Scientist: The target is bacterial levansucrase, with the sequence: MYLEKAKQYFQSAGILHSEEQFIDYPAVIAYEKEFRWSWMATQLNTFIVVSDFGDKEVGVQEIEYHLKNAFEYTKTHYKGWPRGLQSGIGVISIITSSNITPEAKAYCHGLKSGKKWAGFTVPVVVDTTTNEVFKFKSNPMWGRIYYPHFTKLIQNTVG

The starting binder is: GYIKIEENLEEKYLKLYYYLDDGSLFADLDVDDDGFAEPDINASVPYSEKLAEKVGRIFSKKTIKFYKKWQ

In silico complex, binder last:
Amino acid sequence: MYLEKAKQYFQSAGILHSEEQFIDYPAVIAYEKEFRWSWMATQLNTFIVVSDFGDKEVGVQEIEYHLKNAFEYTKTHYKGWPRGLQSGIGVISIITSSNITPEAKAYCHGLKSGKKWAGFTVPVVVDTTTNEVFKFKSNPMWGRIYYPHFTKLIQNTVG
Amino acid sequence: GYIKIEENLEEKYLKLYYYLDDGSLFADLDVDDDGFAEPDINASVPYSEKLAEKVGRIFSKKTIKFYKKWQ
Repeated sequence: MYLEKAKQYFQSAGILHSEEQFIDYPAVIAYEKEFRWSWMATQLNTFIVVSDFGDKEVGVQEIEYHLKNAFEYTKTHYKGWPRGLQSGIGVISIITSSNITPEAKAYCHGLKSGKKWAGFTVPVVVDTTTNEVFKFKSNPMWGRIYYPHFTKLIQNTVG
Repeated sequence: GYIKIEENLEEKYLKLYYYLDDGSLFADLDVDDDGFAEPDINASVPYSEKLAEKVGRIFSKKTIKFYKKWQ
């Protein structure tokens, strides 16, 4: 199952944060802090929320709701550098389901540039019938220095 | 290159822009009242790790200075 796969990776990488019901579905959550000079001397605080929706239909509305709640969770549980230092937020929202709409898949593929929220948010869906992962196809215009890192995290989590 | 600063203590925002000598935008930083500061490099310019590190240090000094005034 994807929750167990994600949990095993998060444990081995030392980034497992919690296992909990997240907006009414079982979830495994990771929290990673990383600093890089190549990120313009920034510490990036990344939360990964993996939620198992079972056979519930997942459309764009479900993805946006999950992403919004994952972002709020991140702000509440942030334990990075004090505010005022160069520190940022990354939020990777991963929903697994056997019933993912074509529109939801396109939504994840077509991640557009632009900073809608304070931080970088990455929606991902995984079709449990095919084991296909749907995420951004190319680096967006905003956050380009961070997205290779997000790609690696997603690959290790569900890929 | 040169830095442009847009600061407003009343509305609690700081925006920093670093321009190359040819006038193109290399990087920017947008700080809001949440206090998170994620700099970004313009997708239209070549990436340079050395320049990114230099500009990151410049932005960090300005951000710290701004937050001291904010408090």

Colleague: All structures and binding effects here are computed predictions, not experimental findings.

Scientist: Does the binder mutation D33->E improve binding, or is it a liability?

Colleague: It improves predicted binding, and the variant becomes the incumbent. Neither side chain at this loop position keeps hold of the target. Elsewhere, binder P39 gains packing against target I145 and Y146, while hydrogen bonds to target I89 and Y146 disappear. These shifts don't clearly explain the gain.

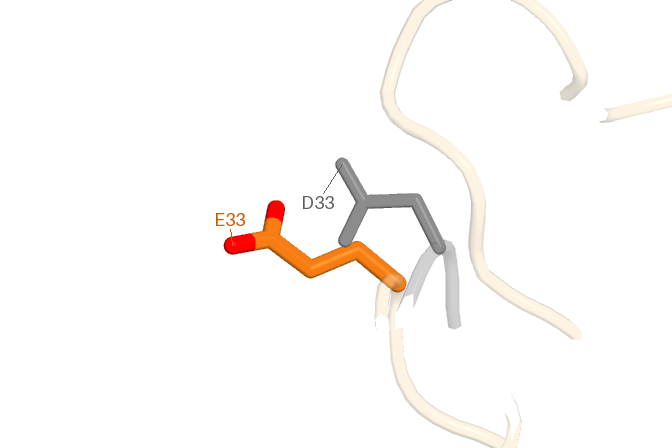
D33->E, with the old side chain gray and the new one orange; target residues, blue in close-ups, are too distant to appear. Throughout, dashed lines are the polar contacts of just the one model drawn; a bond that most other predictions lack is treated as absent in the text.

Scientist: Were the binder to carry A37->S + I41->Y, how would it fare against the incumbent?

Colleague: Likely far worse, so both are dropped. In the incumbent's fourth strand, A37 rests against target Q86 and pairs its backbone with target S87, while I41 meets target M40 and I145. The variant has no reliable pose. Added polarity or bulk may disturb this strand, but either mutation could be responsible.

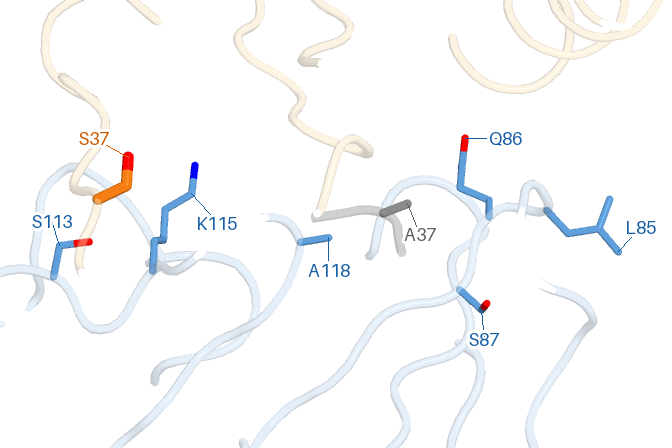
A37->S laid onto the incumbent's pose, near target L85, Q86 and S87.

Scientist: Is the E38->F variant an upgrade or a downgrade?

Colleague: Neither; it's a predicted sideways move, and E38 stays. This strand residue already lies against target A118, G119 and F120. Phenylalanine keeps those neighbors and adds target G88, which suggests that the charge is dispensable and the ring offers little extra.

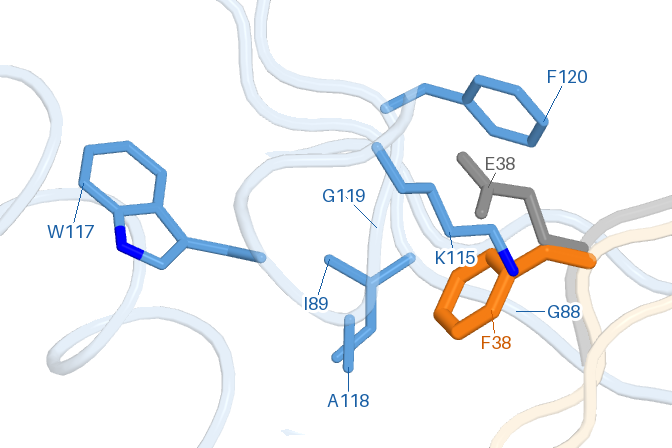
E38->F beside target G88, A118, G119 and F120.

Scientist: Does E53->K help binding or hurt it?

Colleague: It's predicted to hurt, so E53 remains. Both side chains reach from the binder's helix to target W37, though binder P39 loses its packing with target I145 and Y146. The charge reversal may be unfavorable, but the local contacts don't show why.

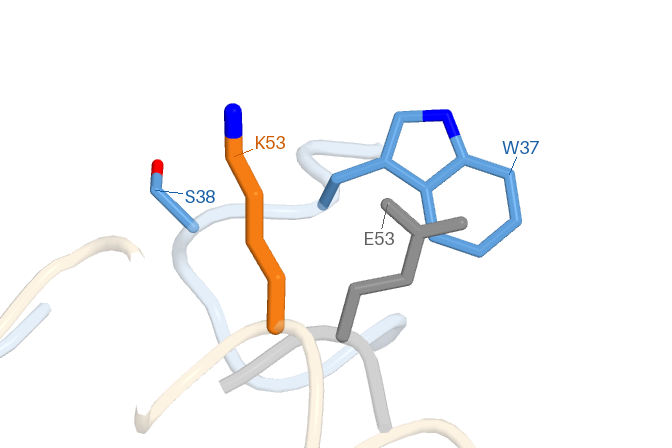
E53->K near target W37 and S38.

Scientist: How would a binder with F59->L compare with the incumbent?

Colleague: Likely worse, and F59 is kept. Its ring extends from the helix onto target M40, whereas the leucine variant can't be placed with confidence. Aromatic rings often pair well with methionine, and the smaller leucine may cover it less fully.

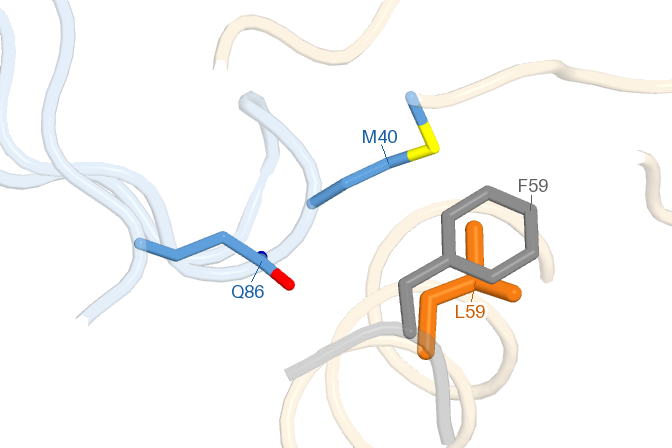
F59->L with target M40 and Q86.

Scientist: Is D30->E + S60->F an upgrade or a downgrade?

Colleague: A large predicted upgrade, and both mutations carry forward. On the helix, S60 touches target Q86 and makes a backbone hydrogen bond to it; F60 instead settles against target W37 and A41. In the third strand, position 30 trades a salt bridge with target K115 for a glancing contact with target K116. Binder G35 also gains backbone pairing with target S87. Covering a hydrophobic patch with the ring is a plausible explanation, though this step doesn't separate the mutations.

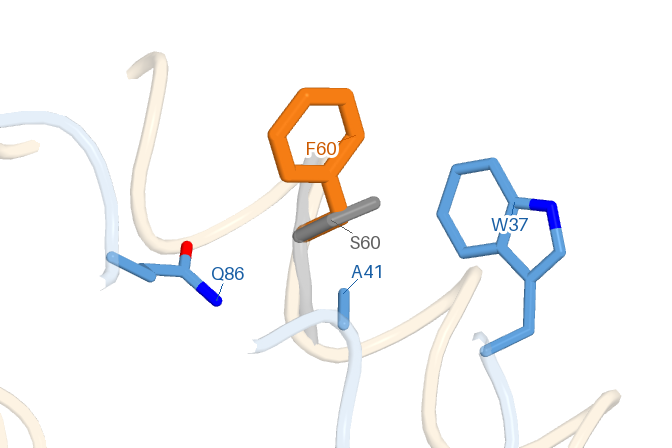
S60->F, with the old binder laid onto the new pose, near target W37, A41 and Q86.

Scientist: Does E30->D + A37->L improve binding, or is it a liability?

Colleague: It's a predicted liability, so the incumbent stands. The restored D30 only grazes target K115. L37 keeps alanine's contacts with target Q86 and S87 and adds target T42, but binder G35 loses its backbone pairing, and binder L29 and V31 leave target M40 and Q86. Leucine may crowd the paired strands, although the reversion could also contribute.

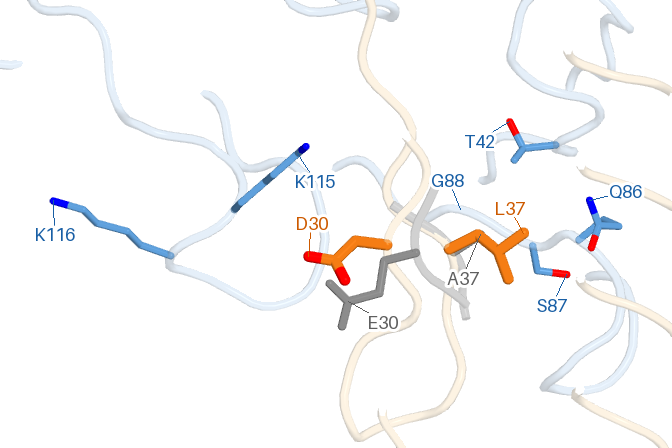
E30->D + A37->L among target T42, Q86, S87, K115 and K116.

Scientist: Were the binder to carry R57->H + F60->D, how would it fare?

Colleague: Likely far worse, and neither is kept. The incumbent's R57 and F60 both lean on target W37, with F60 also reaching target A41. No trustworthy pose emerges for the variant. Burying a carboxylate on that nonpolar patch would probably be costly, but histidine's share is unknown.

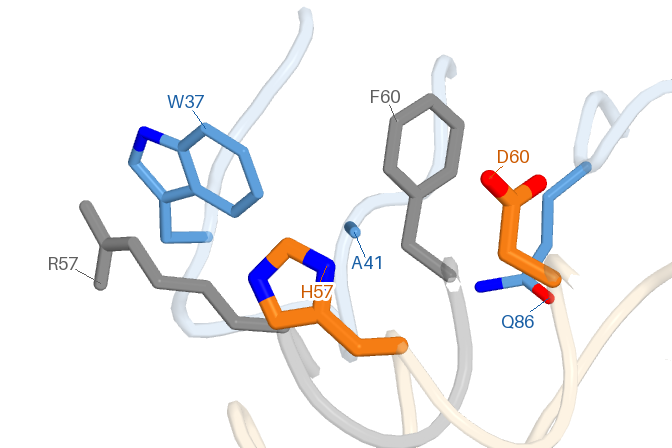
R57->H + F60->D near target W37, A41 and Q86.

Scientist: Is I41->A + R57->K a move up or down?

Colleague: Neither; predicted binding is about level, so the incumbent is unchanged. On the strand, I41 sits against target R144 and I145, which alanine only skims. On the helix, lysine preserves arginine's contact with target W37. New contacts elsewhere, including binder P39 against target W39, may offset the smaller side chain.

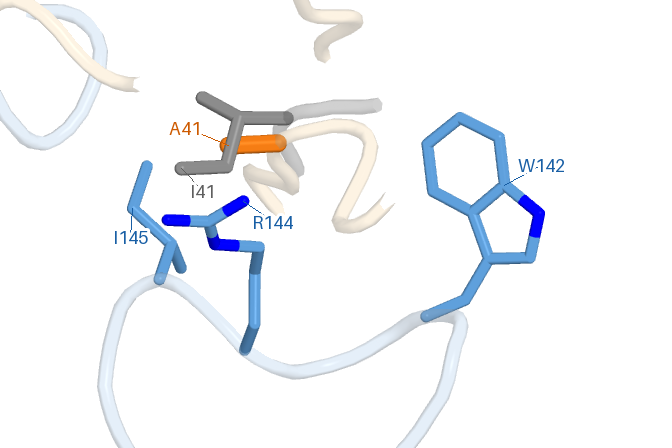
I41->A beside target W142, R144 and I145.

Scientist: Does G35->L + F60->M help or hinder binding?

Colleague: It's predicted to be neutral, and isn't adopted. L35 retains the backbone pairing with target S87 and adds packing against target G84 and Q86. M60 covers target W37 and A41, as phenylalanine does, and reaches target L85. Some contacts elsewhere with target Q86 and T42 are lost. Another large hydrophobic residue seems acceptable at 60, at least in this combination.

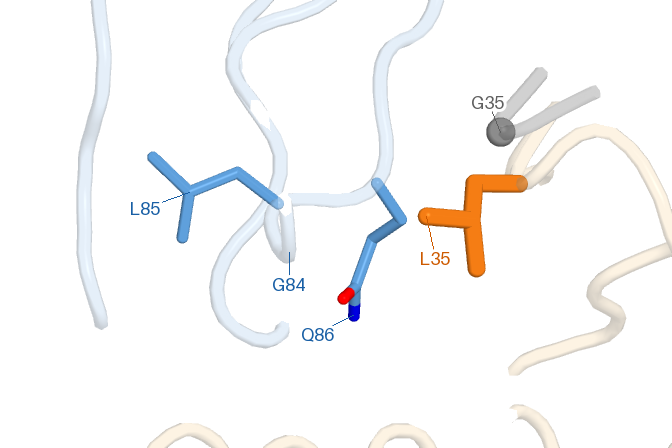
G35->L alongside target G84, L85 and Q86.

Scientist: How would the binder fare with D28->R + I64->Q?

Colleague: Likely better, and this becomes the incumbent. In the third strand, D28 only brushes target M40, whereas R28 lies against target W142; arginine's long chain and flat, charged tip generally suit aromatic rings. On the helix, I64 has no lasting contact, while Q64 lightly touches target G84, L85 and Q86. Binder A43 also gains a backbone hydrogen bond with target M141, and binder S44 packs there. The credit belongs to the pair.

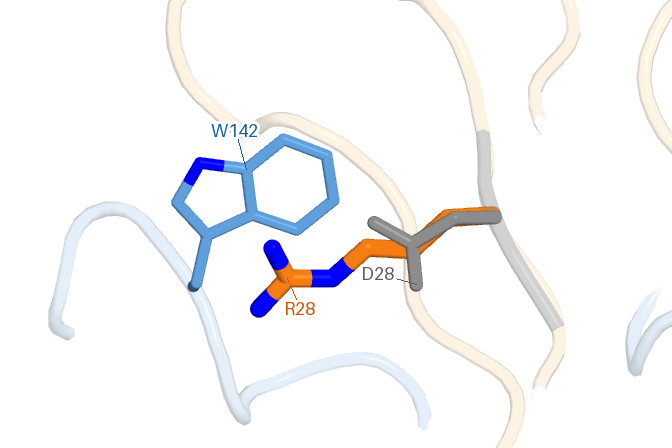
D28->R next to target W142.

Scientist: Is L29->M an upgrade or a downgrade?

Colleague: A sideways move in the predictions, so L29 stays. Both side chains reach from the third strand to target M40, although binder S44 loses touch with target M141. These similarly sized hydrophobic residues appear to do the same job.

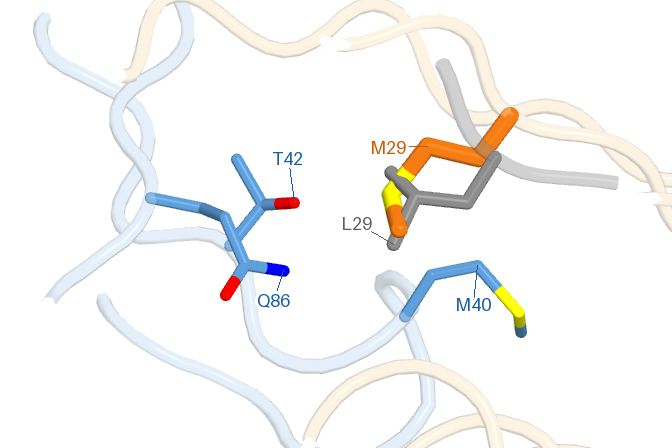
L29->M near target M40, T42 and Q86.

Scientist: Does E30->L improve binding, or is it a liability?

Colleague: Neither; the computed effect is neutral, and E30 remains. Glutamate has no stable partner in the incumbent, while leucine reaches target W117. Binder F36 gains target A118, and binder S44 loses target M141. An added hydrophobic contact need not bring a net benefit.

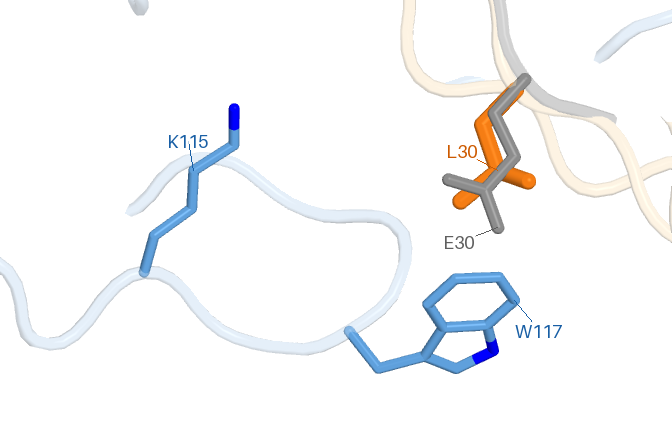
E30->L with target K115 and W117.

Scientist: Were the binder to carry R57->K alone, how would it do?

Colleague: Likely on par with the incumbent, which keeps R57. Either residue lies along target W37. Both offer a long aliphatic stem and a positive tip, which may explain why they are interchangeable beside that ring.

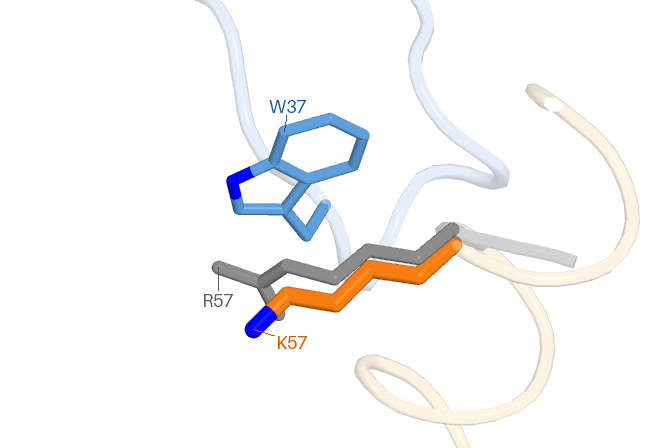
R57->K beside target W37.

Scientist: Is G56->A an upgrade or a downgrade?

Colleague: A large predicted downgrade, so glycine stays. G56 sits on the helix, just touching target W37, M40 and A41. Alanine presses against target M40, while binder A27 loses that residue, binder G35 loses its pairing with target S87, and binder P39 leaves target W39. The helix probably approaches so closely that even a methyl group displaces the binder.

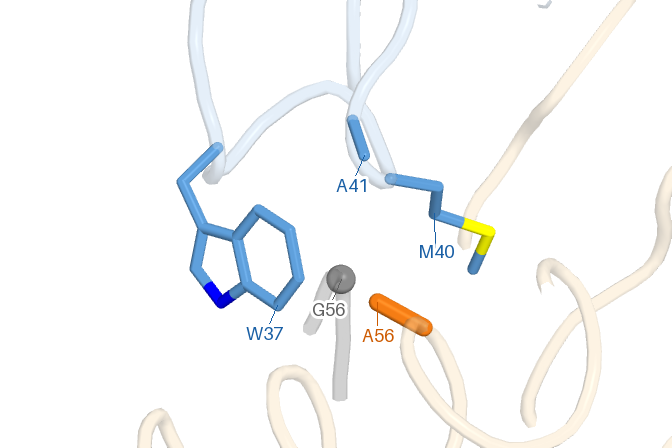
G56->A among target W37, M40 and A41.

Scientist: Does A27->Y + G35->L help binding or hurt it?

Colleague: It's predicted to hurt badly, and both are discarded. In the incumbent's strands, A27 contacts target M40 and G35 pairs with target S87; the variant has no dependable placement. Since L35 is tolerated alongside M60, crowding by tyrosine is the likelier cause, though this step doesn't isolate it.

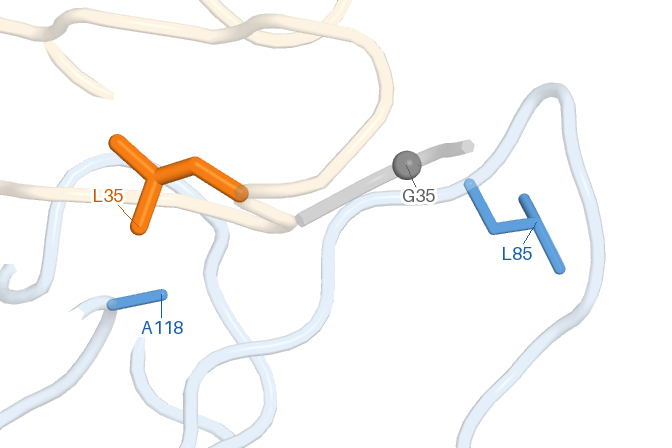
G35->L laid onto the incumbent's pose, near target L85 and A118.

Scientist: Which design ranks highest overall?

Colleague: The one carrying D28->R + D30->E + D33->E + S60->F + I64->Q. It has a confidently modelled interface and is predicted to bind far better than the start. Its sequence is: GYIKIEENLEEKYLKLYYYLDDGSLFARLEVDEDGFAEPDINASVPYSEKLAEKVGRIFFKKTQKFYKKWQ

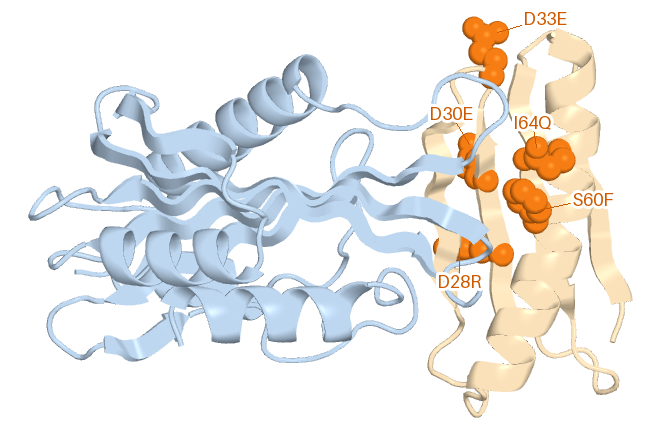
The final complex, with the target pale blue, the binder pale orange and side chains that differ from the start as orange spheres.

Scientist: What does this target want from a binder?

Colleague: The predictions favor a strand held by backbone hydrogen bonds, with hydrophobic packing beside it. Binder G35 and A37 pair with target S87, binder F36 meets target Y78 and I89, and binder P39 nestles among target W39, M40, T42, I145 and Y146. Further along, binder D40 and A43 hydrogen-bond to the target loop spanning M141 to R144. Arginine at binder position 28, favored together with Q64, reaches W142 in that loop.

Around target M40, they favor small binder residues at 27 and 56, especially glycine at 56, with leucine or methionine at 29 and phenylalanine at 59. Target W37 appears to suit a large hydrophobic side chain at binder position 60, arginine or lysine at 57, and glutamate over lysine at 53. Binder positions 30 and 38 accept hydrophobic replacements without predicted gain.

The clearest things to avoid are enlarging G56, trimming F59 to leucine and reversing the charge at 53. Bulk at 27, serine or leucine at 37, tyrosine at 41 and aspartate at 60 also look risky, though each appears only alongside another mutation.